User: The target is a bacterial DUF2442 domain-containing protein: MVEVNKAKYLGDYVINLSFNNGRSGNVNLEESLFNDKRAAFAVLRDKSEFSKFKVEHSTLVWGDEFELAAEYLFFLAFKDDPELQDQFKAWGYVA

The starting binder is an antibody Fv: VH: EVQLVQSGAEVKKPGASVKVSCKASGFNIITALMHWVRQRPGQGLEWIGWIFDLGNFQMFDPKFQGKARITVDASISTAYLELSRLRSDDTAVYYCSRGRFDYWGQGTLVTVSS VL: AVVMTQTPLSLPVTLGQPASISCKSSQSLVDGNGKNRLNWFQQRPGQSPKRLIYLVSNRASGVPDRFSGSGSGTDFTLKISRVEAEDLGVYYCWQSLEYPLTFGQGTKLEIK

Modelled complex:
Amino acid sequence: MVEVNKAKYLGDYVINLSFNNGRSGNVNLEESLFNDKRAAFAVLRDKSEFSKFKVEHSTLVWGDEFELAAEYLFFLAFKDDPELQDQFKAWGYVA
Amino acid sequence: EVQLVQSGAEVKKPGASVKVSCKASGFNIITALMHWVRQRPGQGLEWIGWIFDLGNFQMFDPKFQGKARITVDASISTAYLELSRLRSDDTAVYYCSRGRFDYWGQGTLVTVSS
Amino acid sequence: AVVMTQTPLSLPVTLGQPASISCKSSQSLVDGNGKNRLNWFQQRPGQSPKRLIYLVSNRASGVPDRFSGSGSGTDFTLKISRVEAEDLGVYYCWQSLEYPLTFGQGTKLEIK
């Protein structure tokens, strides 16, 4: 299981995340927040509300009800990393 | 209060398909990681896979690849496990669980017999 | 895939006595931060599994302190200091280091 250990806000919709594999990477959540039209995301499109994330349950959480899966965040952080492509392919993340 | 409620027991013949439901309440299913786990009679637990609906993202144990499908209908806060080409050794209790396994459904018995 | 092996598979006990369950992994469970990604579930008769111990030795919420976990690398142990009737059921170790998630065969704790 993937775990987020630390998070640092970099501005806009970008967060630097440290994971349980000892690696860190930047995650840009803009596409994730704006491509889904469901009302649950409308608050987080406001950057001041987006910046109120915290690390709870070993992932990113906003308030009491909104969290993102650490596995999704890990993929977004490292999707172009050549060392991880075989692993992502084996997991069915990529073709 | 977080709750996961699964559909009732199913009896199927070999070669059929089954679709088990898991209705979530007390949290937002689209942003949660939803696992499926099975327990065959007299045997231990087997992880099937998970879905993250927000990103349309999922993962399976390779032995279930092409046999299991996991979906979410966010409008009714429900996750599904579909198994195809059922065999007698697919007879098991199937569980849904949230995130880090902090909440579990009650289980659904699927019996496959000729 | 990481193979998890539990011993014993059946553990008959007398109430008030200690119990010990061994779990071995086919490879090290140490993650990139030096933590061992070994966990335990408890499944009481007729119930769903539930969290018992995470990351070797941390008790889940509501788990009594008679449960303790230890070990590192590939060798881990669950101990119950004084078995109570509510402890009867099946105990599973499982690893959360890599996918697929894998479980031990289970240890059935039952009254002698």

Where do they meet?

Model: The VH loops cover a largely hydrophobic patch around the target's F41, A69, Y72, F75 and W91, with R38 and E71 alongside. VL meets the N-terminal M1, nearby E3 and the loop at N20. Numbering is sequential along each chain, and residues without a VH or VL label are the target's. All structures and binding effects here are computed predictions, not measurements.

User: What does VL L97E/E98R/Y99R do in the first round?

Model: It is expected to reduce affinity sharply. VL Y99, in CDR-L3, lies against M1, E71 and W91 and hydrogen-bonds to E71. Arginine forms a salt bridge with E71 but gives up the packing. The other two positions hardly reach the target, so the lost ring is the likeliest cause, though it is not tested alone.

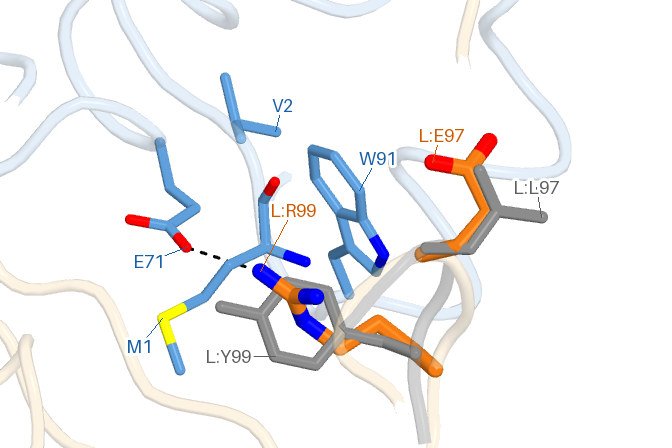
VL Y99R and L97E are shown near M1, E71 and W91, with old side chains gray, new ones orange and target residues blue. The close-ups each come from a single predicted structure, whose polar contacts are dashed; some don't hold up in repeat predictions, and the text doesn't count them.

User: And VL L101F?

Model: This is expected to be a weaker binder. Phenylalanine touches M1 as the CDR-L3 leucine does, but VL Y99 loses its own contact with M1, and a new hydrogen bond from VL N33 to the N20 backbone does not compensate. The larger ring may crowd the pocket around the methionine.

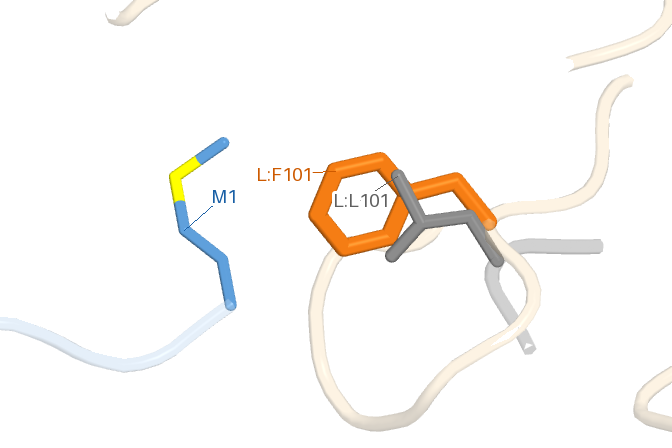
VL L101F is shown beside M1.

User: What about VH D53G/F57V in CDR-H2?

Model: The pair is predicted to be deleterious. Glycine replaces the salt bridge from VH D53 to R38 with a backbone hydrogen bond. VH F57 rests on Y72, F75 and Y93, whereas the shorter valine reaches only G92 and Y93. Either loss could be responsible.

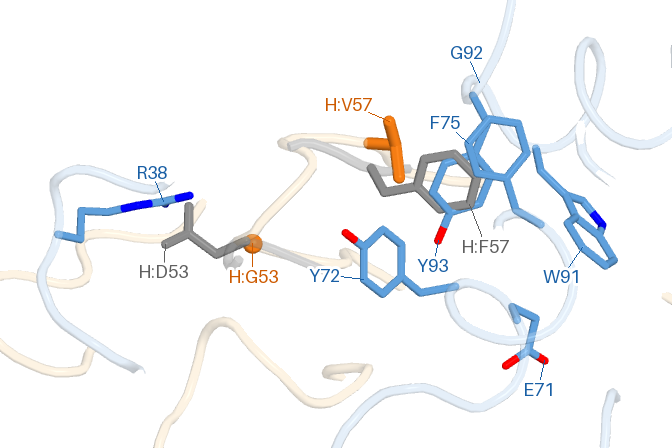
VH F57V and D53G appear with R38, Y72, F75 and Y93.

User: How does VH I30L/F101I with VL S96T fare?

Model: It is predicted to be neutral, so the starting design remains the current lead. VH L30 keeps the isoleucine's contact with R38 but not with F41. VH I101 and VL T96 still touch M1, and the threonine preserves the backbone hydrogen bond to it. These modest swaps seem tolerated as a set.

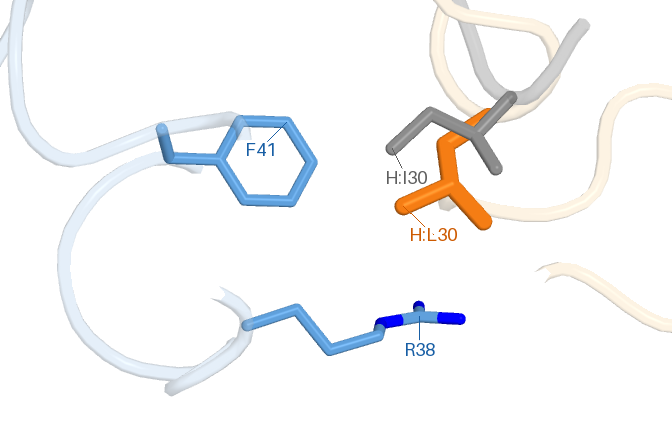
VH I30L is drawn next to R38 and F41.

User: What happens with VH L54R/F57K?

Model: Affinity is expected to fall. VH L54 lies against D36 and F41. Arginine gains a salt bridge to D36 and touches S32, but leaves F41 and sits near the like-charged R38. Lysine at VH 57 retains only Y93, losing Y72 and F75. Charged side chains appear to be a poor match for this aromatic surface.

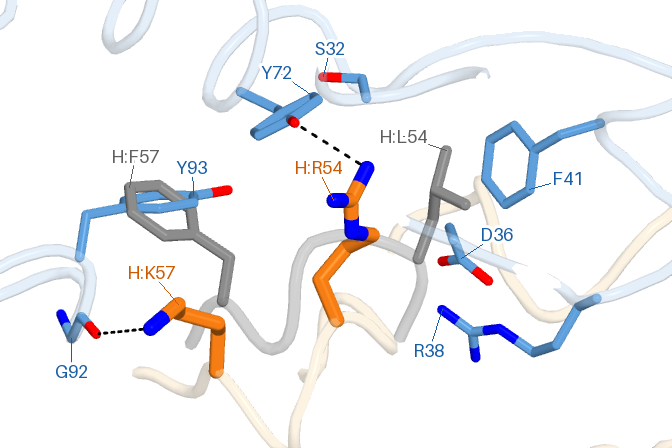
VH L54R and F57K are shown among D36, R38, F41, Y72 and Y93.

User: And VH T31D/L54A with VL Y99I?

Model: A much weaker binder is expected, and the complex cannot be modelled reliably enough to read new contacts. In the current lead, VH T31 in CDR-H1 touches F41 and F66 and hydrogen-bonds to the E67 backbone, so aspartate would put a negative charge near a glutamate. Alanine shortens VH L54, and isoleucine lacks the ring and hydroxyl of VL Y99. Any of these could contribute.

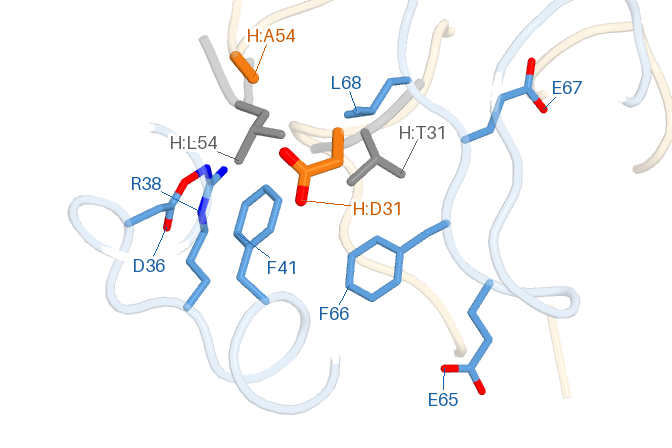
VH T31D and L54A appear with D36, F41, F66 and E67.

User: What does VH F57L do alone?

Model: It is expected to enhance affinity, and this design becomes the current lead. Leucine keeps the phenylalanine's contacts with Y72, F75 and Y93, which valine and lysine do not fully manage, while VH T31 loses touch with F66. The contacts do not explain the gain, though a flexible hydrophobic side chain of sufficient length may settle better among these rings.

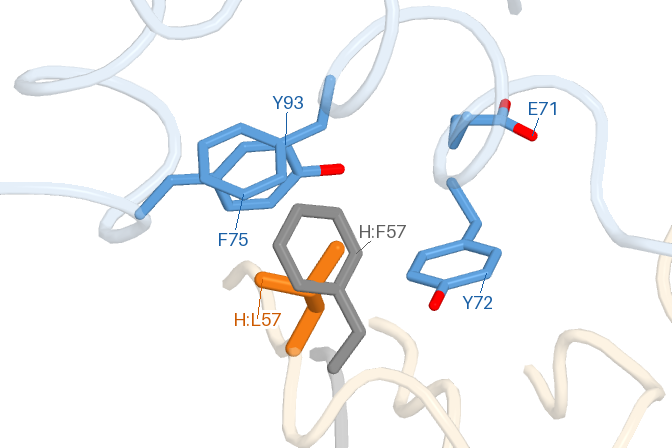
VH F57L is drawn against Y72, F75 and Y93.

User: What about VL G32R/R37L/L55F?

Model: Relative to the current lead, it is predicted to be deleterious. In CDR-L1, arginine at VL 32 trades a backbone hydrogen bond with N20 for contacts with N21, and leucine removes the salt bridge from VL R37 to E3. VL K35 pairs with E3 instead, but VL D31 also comes close to that negative charge. VL F55 only grazes the target. The disturbed polar network is a plausible cause.

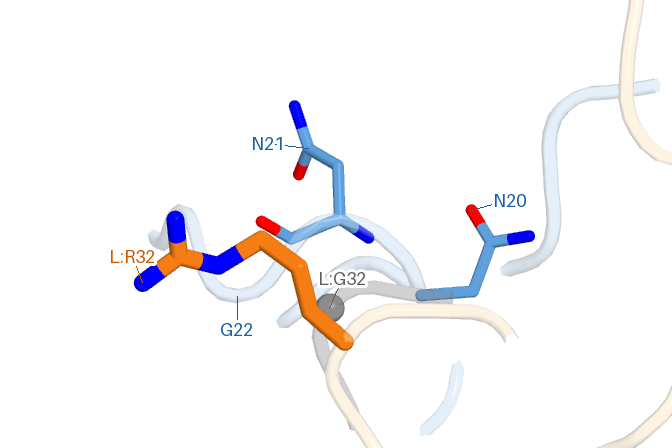
VL G32R is shown by N20, N21 and G22.

User: How does VH M59Y with VL Y99T turn out?

Model: It is expected to reduce affinity greatly, and no dependable binding geometry emerges. In the current lead, both residues touch W91. Tyrosine is bulkier than VH M59, while threonine is probably too short to reach E71 or fill the space VL Y99 occupies. Their effects cannot be separated.

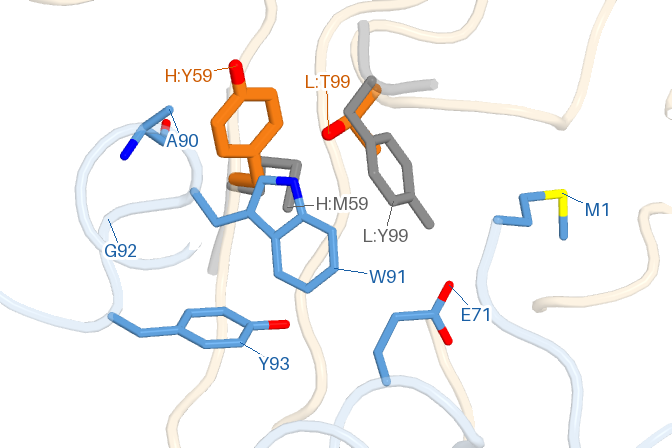
VL Y99T and VH M59Y, laid onto the earlier design's pose, appear with M1, E71 and W91.

User: And VH F52L/G99Y with VL K35R?

Model: This is expected to be a stronger binder, and it becomes the current lead. VH L52 keeps the phenylalanine's contacts with A69 and Y72. In CDR-H3, where glycine only brushes M1, VH Y99 lies against E67 and A69 and hydrogen-bonds to the E67 backbone. VL R35 just reaches E3 and N5. Nearby, VH T31 regains F66 and forms a backbone hydrogen bond with A69, while VH L54 shifts from D36 to Y72. No single mutation can be credited.

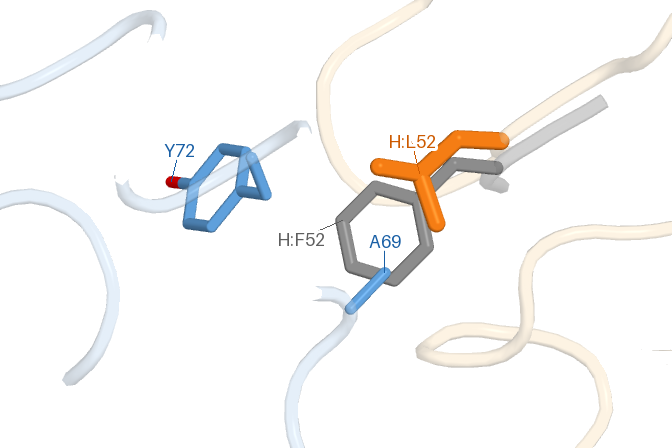
VH F52L is shown beside A69 and Y72.

User: What follows from VH Y99G with VL R35Y?

Model: The combination is predicted to be beneficial and is carried forward as the current lead. Restoring glycine removes the VH tyrosine's contacts with E67 and A69, and VL Y35 makes no lasting contact where arginine grazes E3 and N5. The contacts do not account for the improvement, but the VH tyrosine appears dispensable.

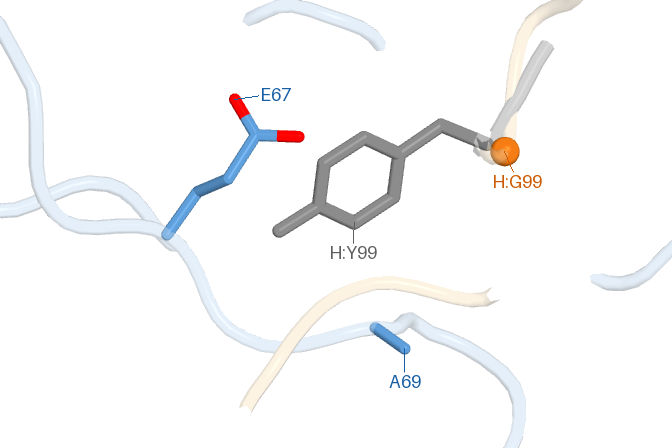
VH Y99G is drawn with E67 and A69.

User: What about VL Y35R by itself?

Model: It is expected to reduce affinity, so tyrosine stays. Arginine again brushes E3 and N5, and VH L57 picks up Y93. This round isolates a predicted preference for tyrosine over arginine at VL 35. The contacts offer no clear reason, and an indirect effect on the shape of CDR-L1 is only a guess.

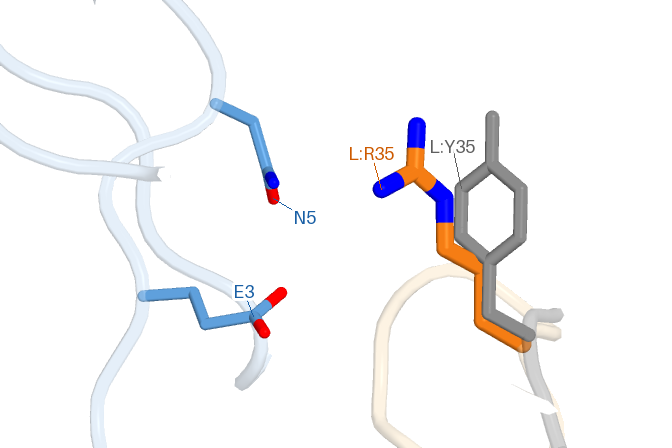
VL Y35R appears near E3 and N5.

User: And VH Q58K with VL Y35R/R37Q?

Model: A weaker binder than the current lead is expected. VL R37 forms a salt bridge with E3 and a hydrogen bond to the M1 backbone, while glutamine offers only a hydrogen bond to E3. VH K58 loses the backbone hydrogen bond that VH Q58 makes with W91, and VH W50 and L57 shift from W91 toward Y93. These losses may matter, but VL Y35R is already predicted to be deleterious alone.

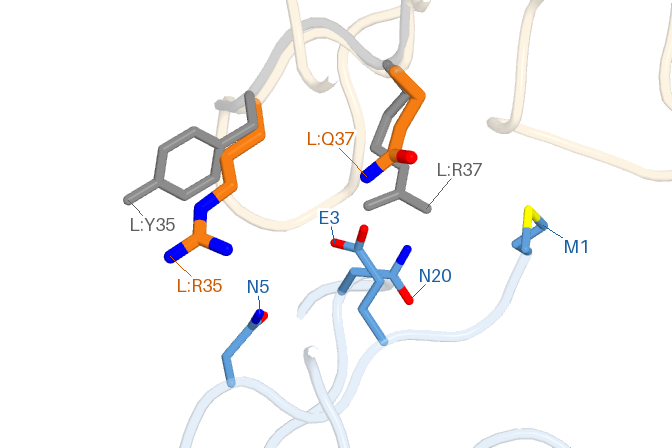
VL R37Q and Y35R are shown with M1, E3, N5 and N20.

User: What does VH W50F with VL G32E/Y99H do?

Model: It is predicted to be strongly deleterious, leaving the pose too uncertain to interpret. Phenylalanine shrinks the VH ring that meets W91, and glutamate may strain the loop where VL G32 bonds to the N20 backbone. Histidine is shorter than VL Y99 and may not reach E71. As with the other replacements of that tyrosine, accompanying mutations cloud the cause.

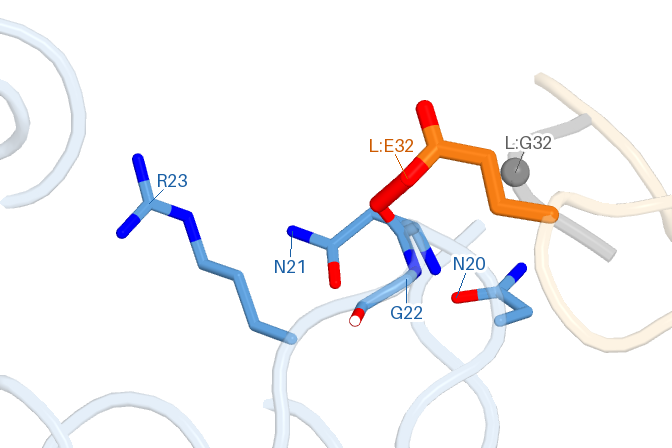
VL G32E is drawn beside N20, N21, G22 and R23.

User: How about VH L54I with VL S96Q?

Model: Affinity is expected to drop steeply, although the local contacts survive. VH I54 still touches F41 and Y72, and VL Q96 keeps the serine's hold on M1 while adding a hydrogen bond to E3. Farther away, VH W50, Q58 and L57 all lose W91, and packing moves toward Y93. The altered shapes may displace the Fv, but a similar shift accompanies a smaller loss in the previous round, so it is at best a partial explanation.

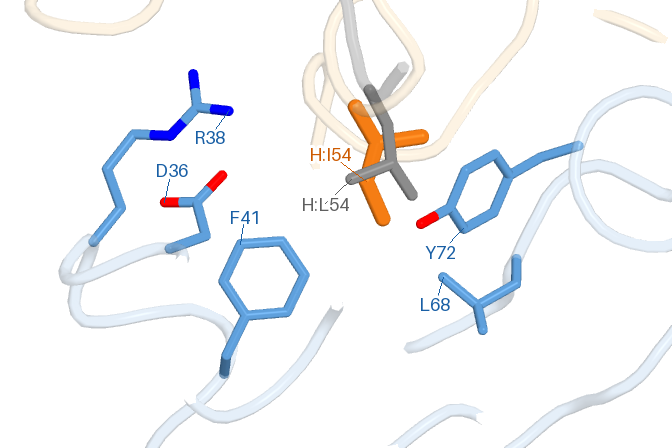
VH L54I appears with R38, F41, L68 and Y72.

User: Which design comes out best overall?

Model: The lead from round eleven, which differs from the start by VH F52L/F57L and VL K35Y. It is expected to be a much stronger binder than the starting Fv, and its interface is modelled with confidence.

Its sequence is: VH: EVQLVQSGAEVKKPGASVKVSCKASGFNIITALMHWVRQRPGQGLEWIGWILDLGNLQMFDPKFQGKARITVDASISTAYLELSRLRSDDTAVYYCSRGRFDYWGQGTLVTVSS VL: AVVMTQTPLSLPVTLGQPASISCKSSQSLVDGNGYNRLNWFQQRPGQSPKRLIYLVSNRASGVPDRFSGSGSGTDFTLKISRVEAEDLGVYYCWQSLEYPLTFGQGTKLEIK

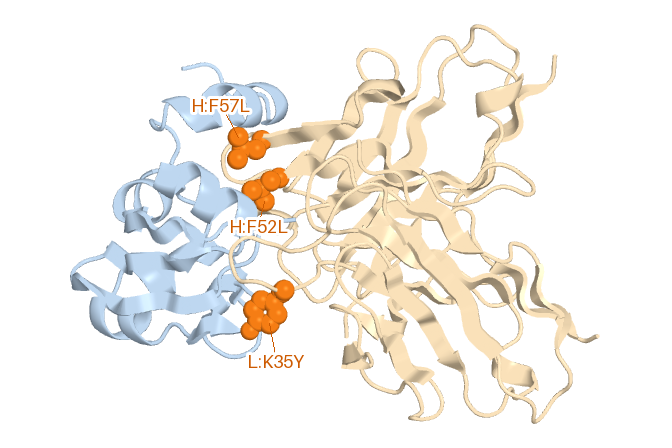
The final complex shows the target in pale blue and the binder in pale orange, with side chains that differ from the start as orange spheres.

User: So what does this target want from a binder?

Model: The predictions favor hydrophobic CDR-H2 side chains over F41, A69, Y72, F75 and W91. Leucine at VH 57 has direct support, while the leucines at VH 52 and 54 are judged only alongside other mutations. In the best design, VH W50 and M59 also cover W91, VH Q58 bonds to its backbone, and VH T31 bonds to the backbone at E67 and A69.

Around M1, they favor VL W94, a small residue at VL 96, leucine over phenylalanine at VL 101, and VL Y99, which also hydrogen-bonds to E71. Every variant replacing that tyrosine is expected to be a far weaker binder, though none changes it alone. At the polar edges, the favored designs pair VH D53 with R38 and VL R37 with E3, keep VL G32 against N20, and carry tyrosine rather than arginine at VL 35.

The predictions argue against putting charges on the aromatic patch, crowding M1, or trading close packing for an extra salt bridge or hydrogen bond.